# Side-chain swaps in a minibinder against an ApaG domain-containing protein

The target was an ApaG domain-containing protein from a Flavobacteriaceae bacterium, possibly a single domain of it.

Target sequence: MSLNRNNISIRRNAVVLAYIENMNAEANQLIFIKNSIKNDEVFYKNDKPLYGYSYNTTITNESTIALRFISVKWNVFELNKNYEIFSSSLRGQKPLILPLESFSYKSNLAIESEFGAIEAYFLFQDVISKDFIEIKSVLIQLHPEYYMN

Starting binder, 94 residues: SLTPENRAFILELLSDLEEVAERHMRNGNFEIAEPEGESENPESEDFNPQAVQDKYKPEEGDSPEVIIRKMAILYALFARRLKKELKELEEADQ

Predicted structure:
Amino acid sequence: MSLNRNNISIRRNAVVLAYIENMNAEANQLIFIKNSIKNDEVFYKNDKPLYGYSYNTTITNESTIALRFISVKWNVFELNKNYEIFSSSLRGQKPLILPLESFSYKSNLAIESEFGAIEAYFLFQDVISKDFIEIKSVLIQLHPEYYMN
Amino acid sequence: SLTPENRAFILELLSDLEEVAERHMRNGNFEIAEPEGESENPESEDFNPQAVQDKYKPEEGDSPEVIIRKMAILYALFARRLKKELKELEEADQ
Repeated sequence: MSLNRNNISIRRNAVVLAYIENMNAEANQLIFIKNSIKNDEVFYKNDKPLYGYSYNTTITNESTIALRFISVKWNVFELNKNYEIFSSSLRGQKPLILPLESFSYKSNLAIESEFGAIEAYFLFQDVISKDFIEIKSVLIQLHPEYYMN
Repeated sequence: SLTPENRAFILELLSDLEEVAERHMRNGNFEIAEPEGESENPESEDFNPQAVQDKYKPEEGDSPEVIIRKMAILYALFARRLKKELKELEEADQ
């Protein structure tokens, strides 16, 4: 007499889910993101200046879950407009960041105003649970170097 | 039977479990020993995912080396179990 395989599929999903529930701690508090930002060249497009910035981002996973870095979205605040951009620095790659590992990458941004601000939303996925974890960076001021006191 | 959506989900999860286990073993330069009992044996009908988690869950105060080893064992055992169950489901559909 053969067993009903539909019940087996349901049971196997429950096994994975039970594992996921017990491994997922408060991961948001154990994923650390450090951004280093510096002014870059001023570019000209259609005779208008674009004020460039370079970023070096380091993500440190001190949690016990394996993370896939899915994307980063920037909210950009300029004098006359606010807008969102998605970083293309990963070129569609979704790096795996294991517990106790760090991942670093470089990216660029240009704004049309001399002064602005950005904040970033980093999206990660727990590779086991498939749950998403979003981490918001602090607001970062963008200004020319000559503005320093 | 196994739906295409469930099969795709299981294959993705299996791939992730294997990648994670392999990277942990490489990072710690070790190999995984055989399971110590039926509740930990991926080939056994008595396999108990909670017992495996309880044994290999990183605990407060564990050194980095211990954490790496525990996570590698945990993911490798779950990958083996999931692979076995997928094969059985696919064979039943033939």

The site comprised a helical stretch of the target around V15 and Y19, hydrophobic loop residues including L96, L98 and I128, and the charged strand residues R68, E101 and K130. All structures were modelled, and all binding outcomes were computed from them rather than measured. Each step was compared with the baseline, the best design up to that point.

## Step 1: E59->K and F78->L

The binder with E59->K and F78->L was predicted to match the baseline, which was kept. Binder position 59, in a loop, had no lasting target contact with either charge. In helix 3, F78 had rested against target Y19, whereas leucine met target V15, possibly an even trade of hydrophobic contacts.

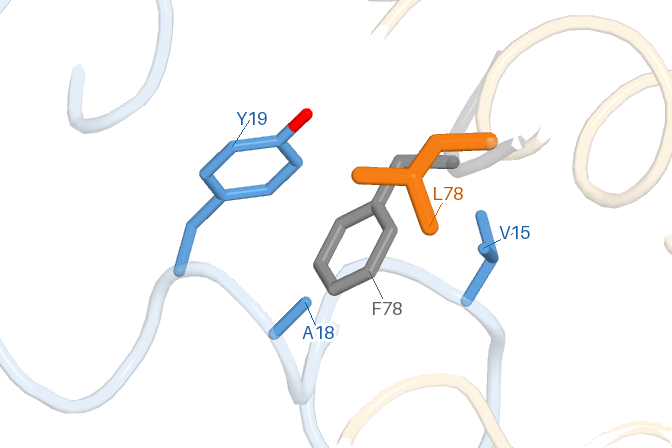
F78->L near target V15, A18 and Y19, with the old side chain gray, the new one orange and target residues blue. Throughout, dashed lines are the polar contacts of just the one model drawn; the description keeps to bonds found in a majority of the models.

## Step 2: L77->Y

In silico, L77->Y lowered affinity and was dropped. Binder L77, in helix 3, had no persistent target contact, and the variant could not be placed reliably. The contacts did not explain the loss.

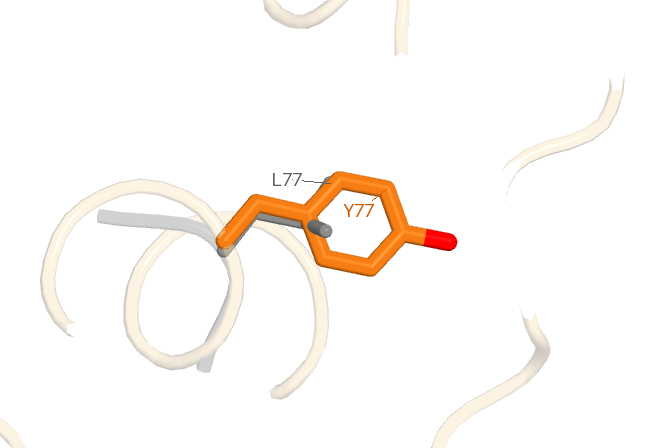
L77->Y, with no target residue near enough to draw.

## Step 3: F78->L

Set against the baseline, F78->L alone gave indistinguishable predicted binding and was not adopted. The pose shifted, leucine only grazed target V16, and binder positions 75 and 78 both lost target Y19. The aromatic ring at 78 thus appeared dispensable.

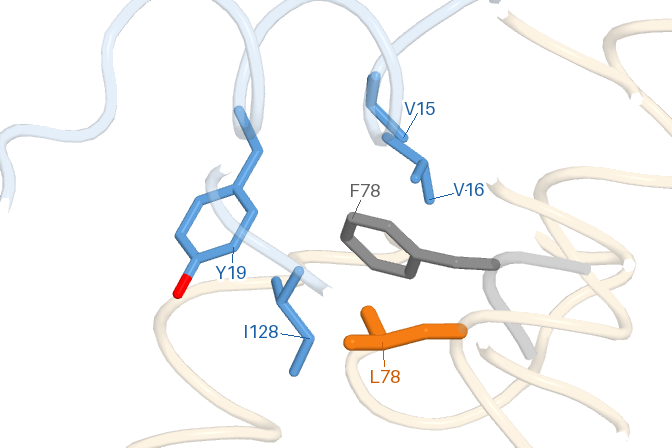
F78->L near target V15, V16, Y19 and I128.

## Step 4: E12->V

With E12->V in place, predicted binding fell, and the swap was discarded. Binder E12, in helix 1, had formed a salt bridge with target K130; the variant had no dependable pose. Valine cannot pair with lysine and favors helices less, and either could have mattered.

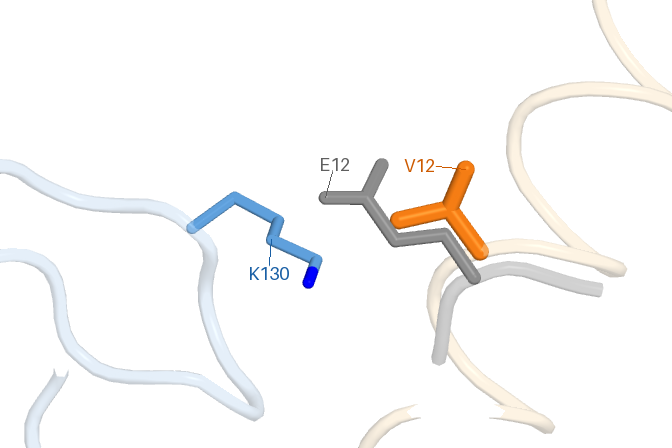
E12->V beside target K130.

## Step 5: L89->F

L89->F was expected to leave the complex about as strong, so the baseline stood. Binder L89, late in helix 3, had only brushed target S9, and the larger ring found no lasting partner.

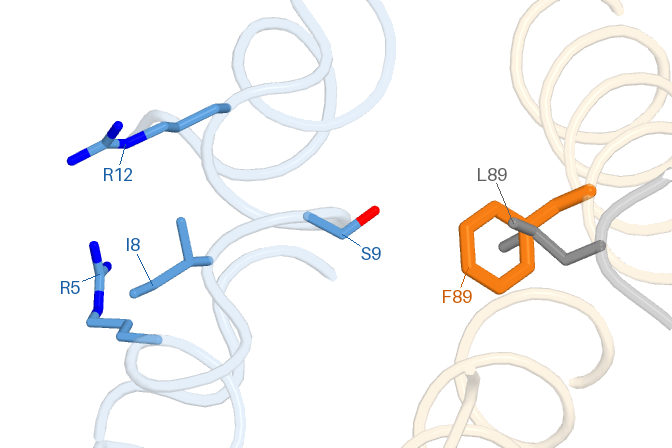
L89->F near target R5, I8, S9 and R12.

## Step 6: L89->V

The binder with L89->V also matched the baseline in prediction and was set aside. Valine lay against target I10 instead of skimming S9. Tolerance of both larger and smaller hydrophobic side chains suggested that this position contributed little.

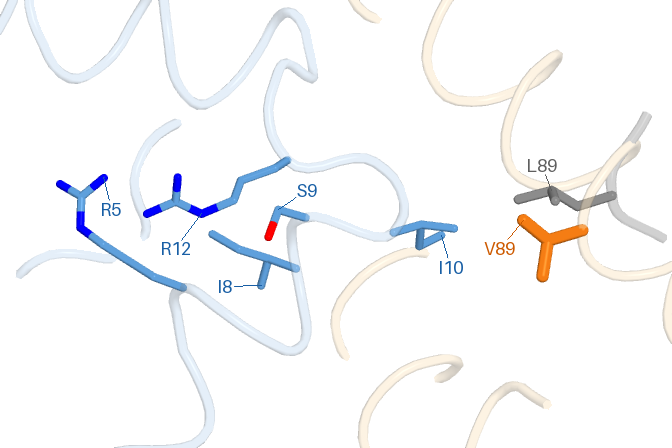
L89->V near target R5, S9, I10 and R12.

## Step 7: H24->F and F78->L

In silico, H24->F with F78->L raised affinity, and the pair entered the baseline. In helix 1, phenylalanine covered target L98 and P99, as histidine had. The pose shifted, and binder L78 held no stable contact where F78 had met target Y19. Since F78->L alone had been neutral, the gain probably came from F24, whose nonpolar ring should suit that hydrophobic patch better.

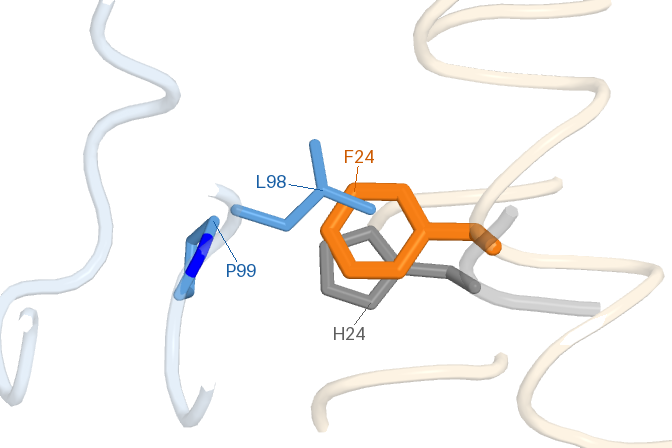
H24->F against target L98 and P99.

## Step 8: D16->Y and R23->V

The D16->Y, R23->V variant showed far inferior predicted binding and was rejected. In helix 1, binder D16 had formed salt bridges with target R68 and K130. Binder R23 had paired with target E101, hydrogen-bonded to the L96 backbone and lain along L96 and L98. No reliable pose remained, plausibly because the charge pairs were gone, though the swaps could not be separated.

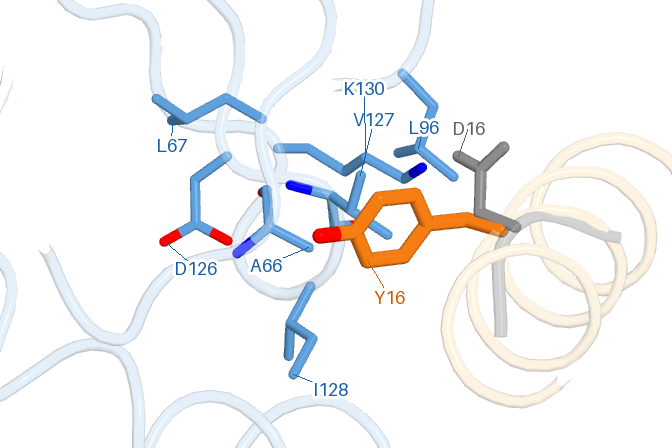
D16->Y, with the variant laid onto the earlier pose, near target L96, V127, I128 and K130.

## Step 9: L17->Q

With L17->Q in place, predicted binding fell sharply, and leucine was retained. Binder L17, in helix 1, had only lightly touched target I128, yet the variant could not be positioned with confidence. A polar amide may have disturbed hydrophobic packing there or within the binder.

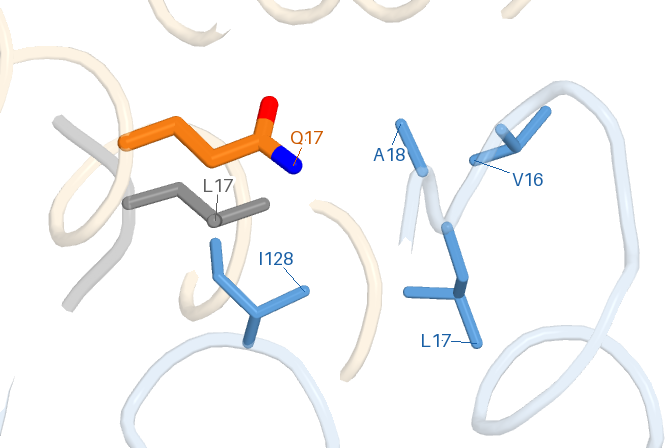
L17->Q near target V16, L17, A18 and I128.

## Step 10: Q53->P and D54->E

Q53->P with D54->E was expected to strengthen the complex, and both helix 2 swaps were carried forward. Binder Q53 had leaned on target Y19; proline sat against target A18 and N22. Binder E54 grazed N22, where aspartate had held no contact. The pose shifted, bringing binder F9, P49 and Q50 onto target I10, A14 and A18, respectively. This broader fit may explain the gain, but neither swap was tested alone.

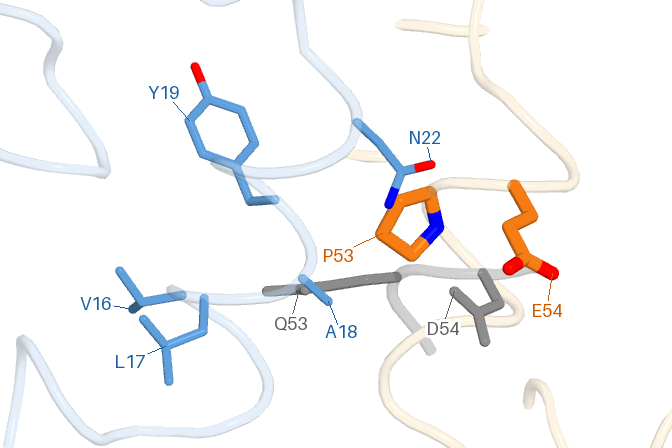
Q53->P and D54->E near target A18, Y19 and N22.

## Step 11: F47->D and I68->V

The binder with F47->D and I68->V was predicted to underperform the baseline by a wide margin and was dropped. Binder loop residue F47 had covered target V15, a contact that aspartate lost, while V68 in helix 3 kept isoleucine's contact with target L100. The pose shifted, exchanging several other contacts. Replacing a hydrophobic ring with a charge was the likelier cause, though unproven.

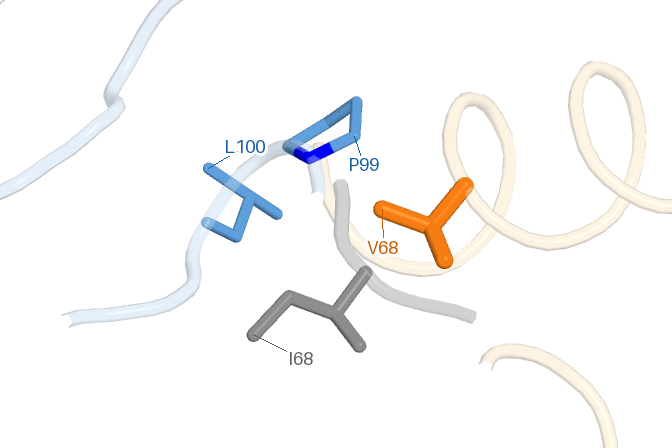
I68->V beside target P99 and L100.

## Step 12: R81->A

In silico, R81->A raised affinity and joined the baseline. Both side chains, in helix 3, made only glancing contact with target V15, and a few contacts elsewhere disappeared, so the contacts did not account for the gain. Removing a long, charged side chain beside a hydrophobic residue may have helped.

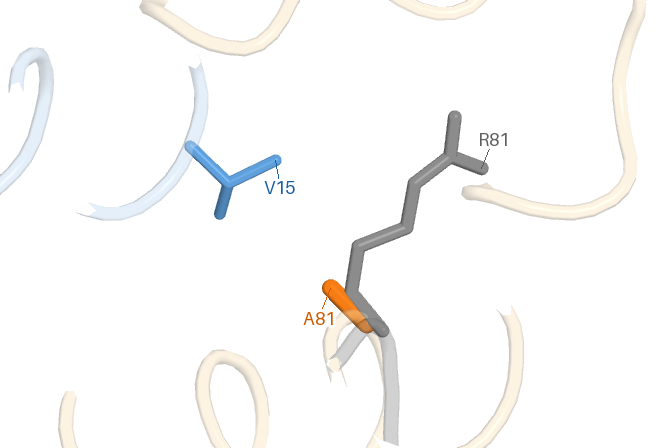
R81->A near target V15.

## Step 13: L17->M and D46->N

The L17->M, D46->N variant had inferior predicted binding and was not kept. Binder L17 had skimmed target V127, whereas methionine settled against I128; binder loop position 46 stayed unengaged. Despite some new contacts, binder F47 lost target V15 and binder P53 lost target Y19. Those losses may have outweighed the gains, with neither swap individually implicated.

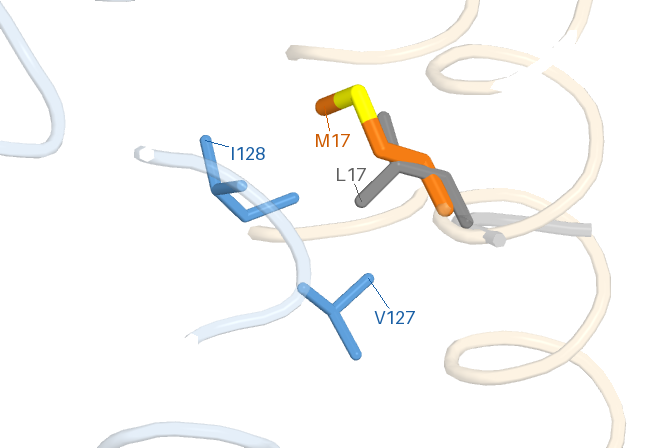
L17->M near target V127 and I128.

## Step 14: E60->L and V66->E

With E60->L and V66->E in place, predicted binding fell, and the baseline was unchanged. Neither binder position, in a loop and helix 3 respectively, engaged the target before or after. The effect was presumably indirect: the backbones of binder L74 and L78 lost their hydrogen bonds to target Y19.

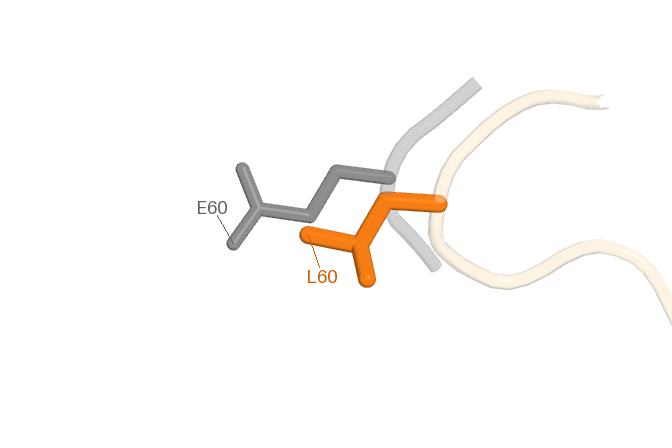
E60->L, with no target residue within drawing range.

## Step 15: F9->Q and Y75->M

F9->Q with Y75->M was expected to weaken the complex greatly and was discarded. Binder F9, in helix 1, had covered target I10 and V16. Binder Y75, in helix 3, had nestled among target M23, A66 and I128, hydrogen-bonding to the A66 backbone. The variant lacked a trustworthy pose; losing either ring, or the tyrosine hydroxyl, could have been responsible.

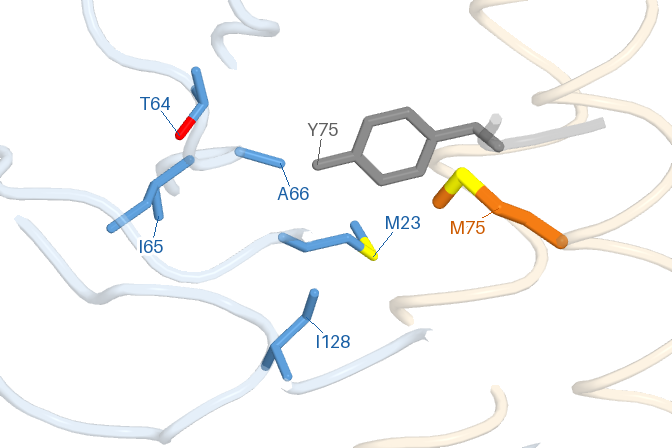
Y75->M near target M23, T64, A66 and I128.

## Step 16: V20->I and E59->K

The binder with V20->I and E59->K underperformed the baseline in prediction and was rejected. In helix 1, isoleucine kept valine's contacts with target L96 and L98 and added A66 and V127; binder position 59 remained unengaged. Elsewhere, binder F47 lost target V15, and binder P53 and L74 lost interactions with target Y19. The extra bulk may have displaced the binder, although the swaps were not separated.

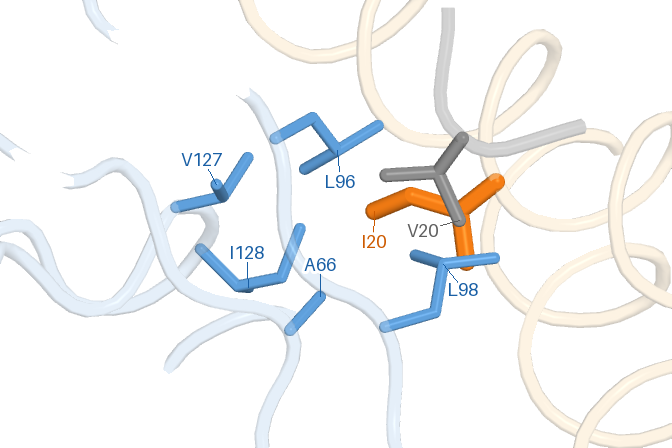
V20->I among target A66, L96, L98, V127 and I128.

## The final design and what the target favors

The best design carried H24->F, Q53->P, D54->E, F78->L and R81->A. It had a confidently modelled interface and was predicted to bind far better than the start.

Final sequence: SLTPENRAFILELLSDLEEVAERFMRNGNFEIAEPEGESENPESEDFNPQAVPEKYKPEEGDSPEVIIRKMAILYALLARALKKELKELEEADQ

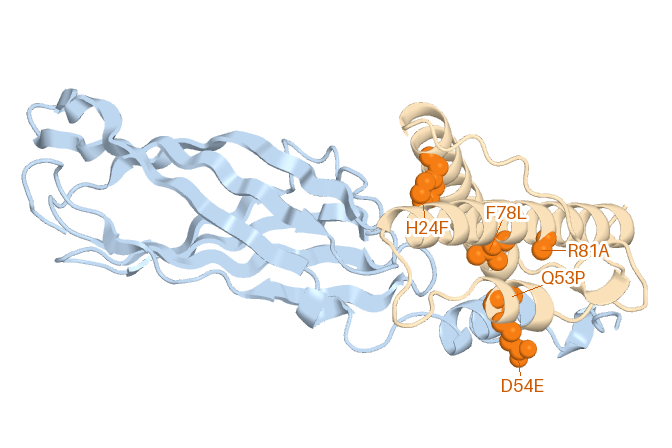
The final complex, with the target pale blue, the binder pale orange and side chains differing from the start as orange spheres.

The predictions favored a helix 1 combining complementary charges with hydrophobic packing: acidic binder residues at 12, 16 and 19 facing target K130 and R68, and binder R23 facing target E101. Leucine at binder position 17, a compact valine at 20 and phenylalanine at 24 suited the hydrophobic surface around target L96, L98 and I128.

Along the target helix, the favored design placed binder F9 on target V16, binder F47 on target V15 and binder P53, accompanied by E54, against target A18, Y19 and N22. In helix 3, binder Y75 supplied both a ring and a hydrogen bond at target A66, the backbone at 74 and 78 held target Y19, and alanine was preferred to arginine at 81.

The predictions argued against removing the helix 1 charges, making positions 9, 17 or 47 polar, and placing tyrosine at 77, although several of these inferences rested on paired swaps. Added contacts alone did not ensure better predicted binding.